# Mutating a nanobody against fructose-like phosphotransferase enzyme IIB component 2

The target was fructose-like phosphotransferase enzyme IIB component 2, from Bacillota.

Target sequence: MKSQGFLFTMKVKKGGTAMKKKIVGLCACPAGIAHTYIVADKLEGEAKRMGYEAKVETQGFAGIENELTREDLNEASLIILANDIAISGEERFEGYEAKTVHSSMHEILHHAHEVIERFFEKEG

Starting nanobody, numbered sequentially along the chain: ELQLVESGGGLVQAGGSLTVSCAASGFTGTFLMAGWSRQAPGKERELVAAIRPSGYTIYADTVKGRFTISRDNAKNTLYLQMNSLKPEDTAMYYCAKVNPGNYSNFNYWGQGTQVTVSG

A model of the two together, with the target as the first chain:
């Protein structure tokens, strides 16, 4: 069953070429604490709810998970570093300063929406 | 209000397998994070496996590829399948839940179940 006007709109949005901006993040917290993963899921969830594609690396008790590649960094419109400790592979982010926001685990946990919104308001 | 009761521990030979389980009166919709921790004699507690709020599973490097965490939502039960066990896996194993008001710590709700790997 097709609705012709609605199908045209859906086709533009349904296509794999929908032009969602991408947010990437990195969350890191001391070993043995679940905080890293809870904050990473909050960030990914909020970014997706706001209409962004999202990928968030974690560095916690499970080691590096969902590691950000150079392609991920190049594709991203925003890079959020929410690390309470030194991160592994910090040099990967050299050259991306203009789209990188340094935040904290606490800020992302409670204010992820505002962090994202502020960045794109400045860029826009 | 969440109650966690671990079971299934025991003595097993190195290279063997064991499944431990945790019966919970809790529910998936309000978990922030749930998982398994362990404490060996003279060592600090460590997280070994968890299910994230997103539903994805994560593992400590020391158990990746050997341990599998799973959940049966119909039974409100968490499982930890432990394969290729080593003497270093000997520990008291605890079900754990992250308290919504304190993200820094897992809470332990039961007595744990002892896993002893010999040989």
């Amino acid at each position: 069953m097709k609705s012709q006007g609605f199908l045209f709109t859906m086709k533009v949005k349904k296509g794999g070429t929908a032009m969602k901006k991408k947010i990437v993040g990195l969350c890191a917290c001391p070993a043995g604490i679940a905080h890293t993963y809870i904050v990473a899921d909050k960030l990914e969830g909020e970014a997706k709810r706001m209409g962004y594609e999202a990928k968030v690396e974690t560095q916690g008790f499970a080691g590096i998970e969902n590691e950000l590649t150079r392609e991920d960094l190049n594709e991203a419109s925003l890079i959020i570093l929410a690390n309470d400790i030194a991160i592994s592979g910090e040099e990967r982010f050299e050259g991306y300063e203009a789209k990188t926001v340094h935040s904290s685990m606490h800020e992302i946990l409670h204010h992820a929406h505002e962090v994202i919104e502020r960045f794109f308001e400045k860029e826009g | 209000e969440l109650q966690l009761v671990e079971s299934g521990g025991g003595l097993v030979q190195a290279g063997g397998s064991l499944t431990v389980s945790c019966a919970a009166s809790g529910f998936t919709g309000t978990f922030l994070m749930a998982g398994w921790s362990r404490q060996a004699p003279g060592k600090e507690r460590e997280l070994v496996a968890a299910i994230r709020p997103s539903g994805y599973t994560i593992y400590a490097d020391t158990v990746k590829g050997r341990f599998t965490i799973s959940r049966d939502n119909a039974k409100n039960t968490l499982y930890l399948q432990m394969n290729s066990l080593k003497p270093e896996d000997t520990a008291m194993y605890y079900c754990a839940k992250v308290n919504p008001g304190n993200y820094s710590n897992f809470n332990y709700w039961g007595q744990g179940t002892q896993v002893t790997v010999s040989g």

All structures and effects here were computed by modelling the complex, and none was measured.

## R52L

Replacing R52 in CDR2 with leucine was predicted to be deleterious. The arginine had rested against target Y37 and formed a salt bridge with target D41. Leucine cannot pair with a carboxylate, which probably explains the loss, although the mutant could not be placed reliably on the target.

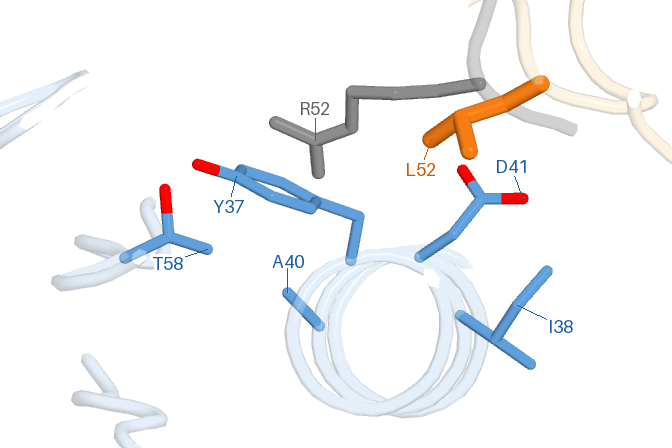
R52L beside target Y37 and D41, with the old side chain in gray, the new one in orange and target residues in blue. Dashes in these pictures mark polar contacts in a single prediction; the text counts only contacts that most of the models share.

## P53Y

Predicted binding was weaker with P53Y. This CDR2 proline had sat against target I38 and D41, both on one helix. The mutant's binding mode was uncertain, so crowding of that helix by the large ring is only a possible reason.

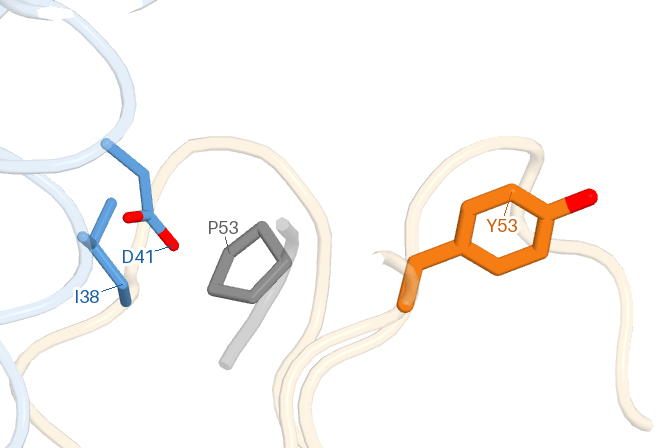
P53Y laid onto the incumbent's pose, with target I38 and D41.

## V98S

The CDR3 mutation V98S was predicted to be harmful. Valine had made a hydrophobic contact with target I38. No dependable pose emerged for the mutant, but a small polar serine would presumably cover that isoleucine poorly.

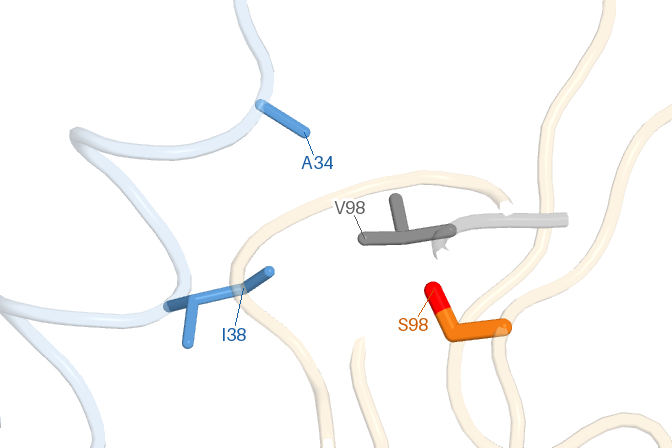
V98S overlaid on the incumbent's pose, near target A34 and I38.

## P53H

Histidine at position 53 was predicted to be neutral. It traded the proline's packing for a backbone hydrogen bond to target D41. Meanwhile, binder S54 lost its own backbone bond to that aspartate, and binder Y103 lost contact with target H35. The changes may have cancelled out, and the starting design remained the incumbent.

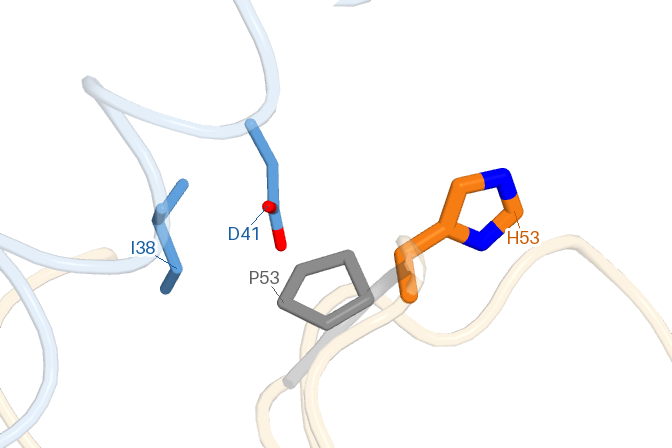
P53H with target I38 and D41.

## R52N, S54N, I58L and F106M

Together, R52N, S54N, I58L and F106M were predicted to destabilize the complex. In the incumbent, R52 and S54 had bonded to target D41, I58 had touched target Y37 and F61, and F106 had met target A34. Losing the salt bridge is a plausible cause, but with simultaneous mutations and no trustworthy pose, none can be singled out.

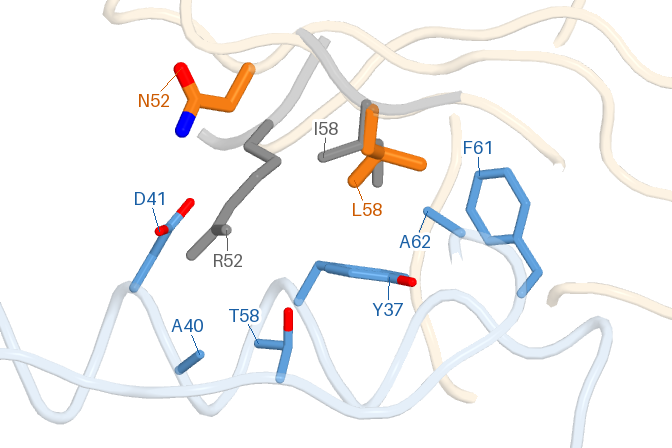
R52N and I58L laid onto the incumbent's pose, with target Y37, D41 and F61.

## S104V

S104V, in CDR3, was predicted to be highly beneficial, and this mutant became the incumbent. Serine had only grazed target I33, whereas valine formed a backbone-to-backbone hydrogen bond with target H35. Neighbouring binder Y103 stopped packing against that histidine. Because the new bond used main-chain atoms, valine may have acted indirectly, by shifting the loop's conformation.

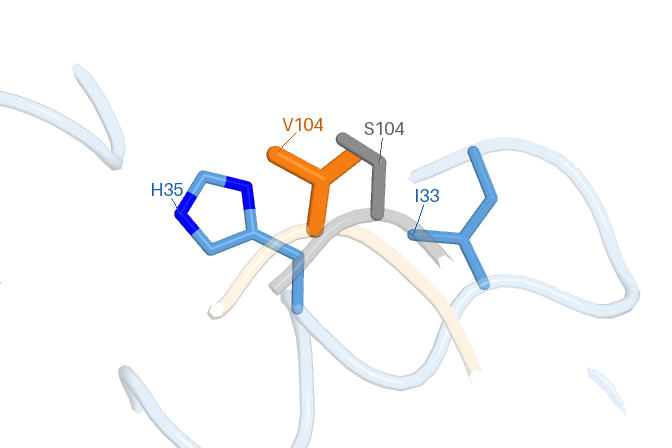
S104V with target I33 and H35.

## S54L

The S54L mutant was expected to be a stronger binder and was carried forward. Leucine gave up the serine's side-chain hydrogen bond to target D41 but kept the backbone one, and it lay against target D41 and E44. Binder Y56 gained packing and a hydrogen bond with target E44, while binder Y103 returned to target H35. Even acidic residues offer nonpolar carbons, and covering these while engaging the CDR2 tyrosine probably outweighed the lost bond.

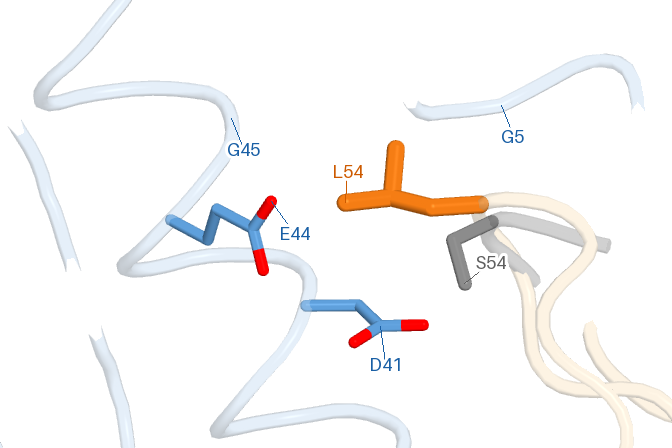
S54L beside target D41, E44 and G45.

## M33A

Predicted binding became much weaker with M33A in CDR1. The methionine had reached target A34 and Y37. Alanine is probably too short to fill that space, though the modelling gave no clear placement for the mutant.

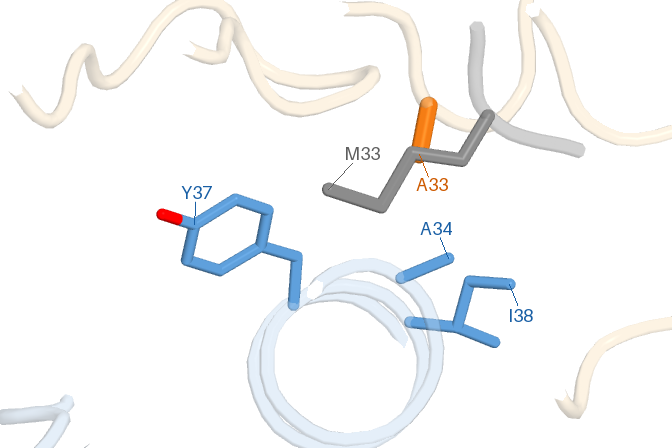
M33A with target A34, Y37 and I38.

## P53L, I58L, N99G and V104S

The combination of P53L, I58L, N99G and V104S was predicted to stabilize the complex and became the incumbent. Binder L58 kept the contacts with target Y37 and F61 and extended to target A62 and E65. Binder L53 exchanged the proline's packing for a backbone hydrogen bond to target D41, as binder L54 lost its own. Position 99 had no consistent contact before or after. Binder A60 and Y103 parted from target F61 and H35, respectively.

By this stage, binder V104 had backbone bonds to target A34 and H35, and the restored serine kept both, so they did not require valine in this background. The wider reach of L58 may have helped, but no mutant tested it alone.

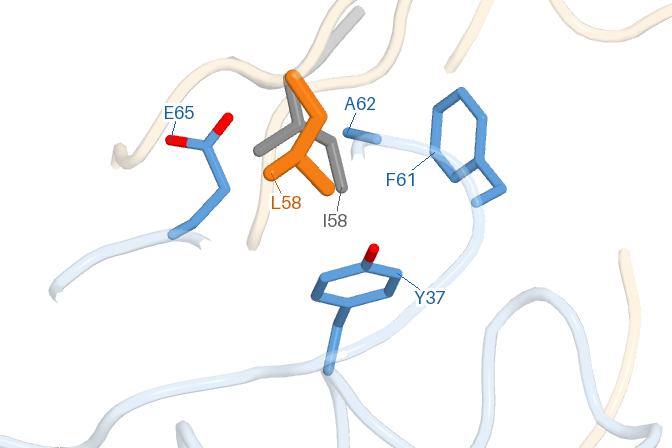
I58L among target Y37, F61, A62 and E65.

## Y59F

Y59F was predicted to be harmless but offered no gain and was not kept. Either ring at this CDR2 position only brushed target F61 and A62, suggesting that the hydroxyl contributed little to the interface.

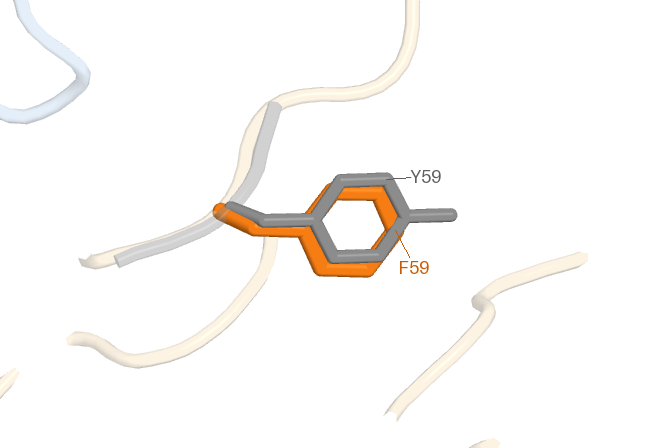
Y59F, with no target residue near enough to be drawn.

## R52L alongside L53, L54 and L58

In the current incumbent, R52L was predicted to be strongly deleterious. Arginine had still provided the salt bridge to target D41 and the contact with target Y37, and the mutant again lacked a reliable pose. The added CDR2 contacts apparently could not substitute for it.

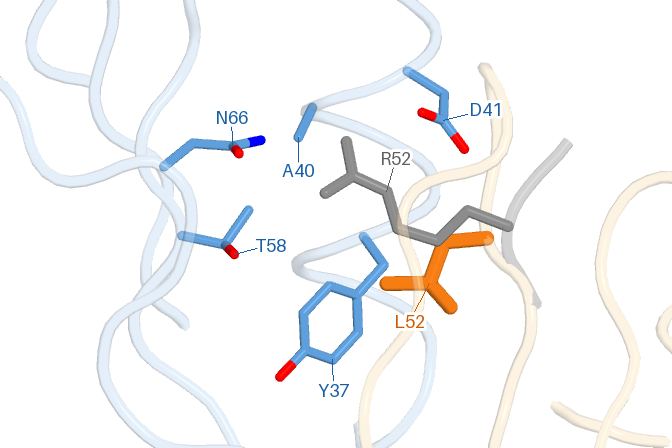
R52L superimposed on the incumbent's pose, with target Y37, A40 and D41.

## Y56F

Y56F was predicted to destabilize the complex severely. Phenylalanine still lay against target E44, but the hydrogen bond to that glutamate disappeared. Since the mutation removed only a hydroxyl, that bond is the likely explanation. The same substitution had been neutral at binder position 59, where the hydroxyl had no target partner.

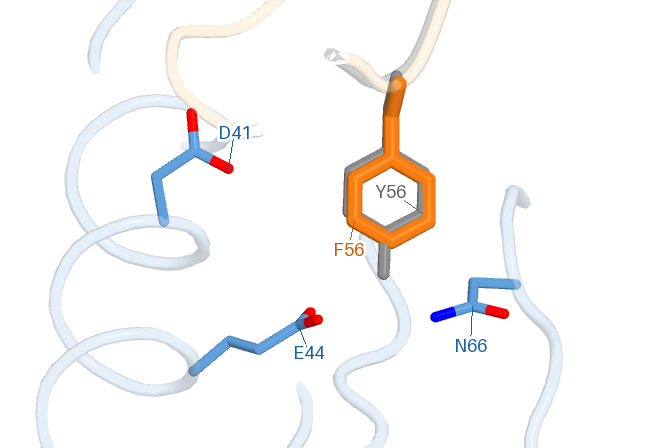
Y56F with target D41, E44 and N66.

## L58F

The L58F mutant was expected to be a weaker binder. Phenylalanine retained target F61 and A62 but lost target Y37 and E65. Farther away, binder L47 separated from target I33, and the backbone bond to target H35 passed from binder S104 to Y103. The rigid ring may have fitted poorly enough to shift the nanobody.

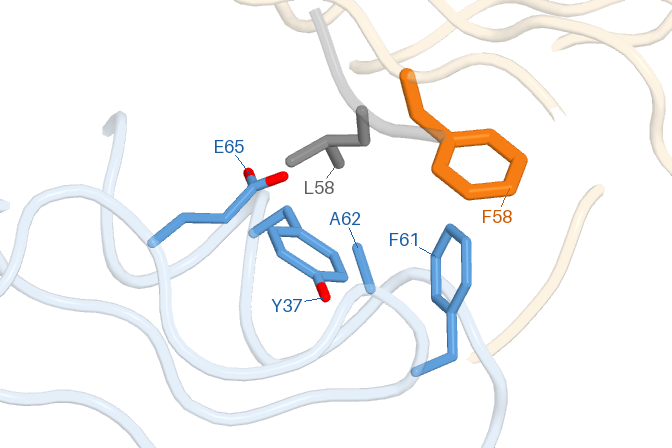
L58F beside target Y37, F61, A62 and E65.

## S104M

Predicted binding was essentially unchanged by S104M, so serine stayed. Methionine kept the backbone bonds to target A34 and H35, added one to target I33, and nestled against target A31, G32 and H35. The contacts do not explain why this brought no gain.

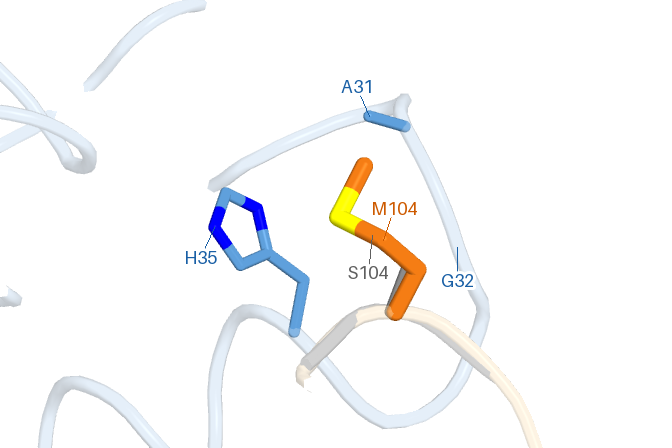
S104M with target A31, G32 and H35.

## M33L

M33L was predicted to be neutral and was not adopted. Leucine touched target A34 but no longer Y37. Binder A60 regained target F61, while binder S104 lost its backbone bond to target H35. Taken with M33A, this suggests that the position needed hydrophobic bulk more than methionine specifically.

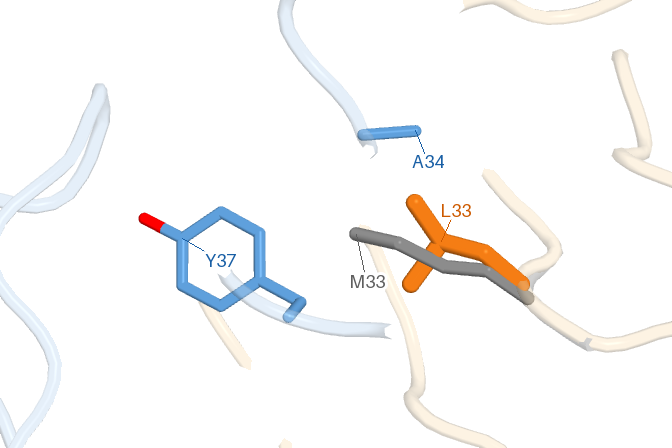
M33L with target A34 and Y37.

## L32Y, M33R, Y56H and N105Y

Combining L32Y, M33R, Y56H and N105Y was predicted to be very harmful. In the incumbent, L32 had contacted target I38, M33 had met target A34 and Y37, Y56 had bonded to target E44, and N105 had skimmed target G32, I33 and A34. The mutant had no convincing pose. A charge at position 33 or the loss of the tyrosine at 56 could be responsible, but their effects cannot be separated from the rest.

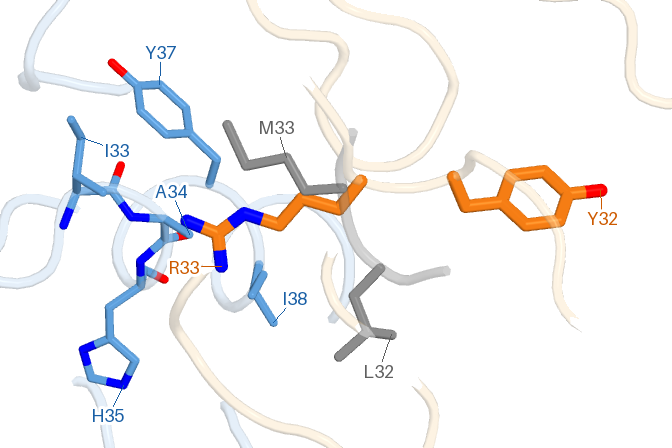
L32Y and M33R laid onto the incumbent's pose, with target A34, Y37 and I38.

## The final design and what the predictions favored

The best design differed from the start by P53L, S54L, I58L and N99G, with position 104 back at serine. Its predicted binding was much stronger than the start's, and its interface was modelled with confidence.

Final sequence: ELQLVESGGGLVQAGGSLTVSCAASGFTGTFLMAGWSRQAPGKERELVAAIRLLGYTLYADTVKGRFTISRDNAKNTLYLQMNSLKPEDTAMYYCAKVGPGNYSNFNYWGQGTQVTVSG

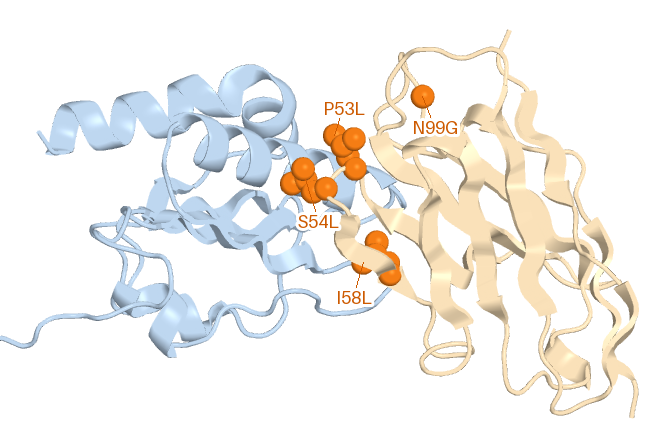
The final complex, with the target in pale blue, the binder in pale orange and side chains that differ from the start as orange spheres.

The predictions favored a binder whose CDR2 met the acidic side of the target helix with specific polar partners: arginine at 52 for target D41, and tyrosine at 56 for target E44. Between them, leucine was preferred to serine at 54. An aliphatic side chain at 58 suited target Y37 and F61, with binder L47 and A50 also touching the latter.

For target A34, Y37 and I38, the predictions favored hydrophobic cover, from methionine or leucine at binder position 33 and valine at 98. Binder position 104 held target A34 and H35 through its backbone, and its side-chain preference appeared to depend on the surrounding sequence.

They disfavored removing the binder's charge at 52 or hydroxyl at 56, shrinking 33 to alanine, putting serine at 98, and placing tyrosine at 53 or phenylalanine at 58.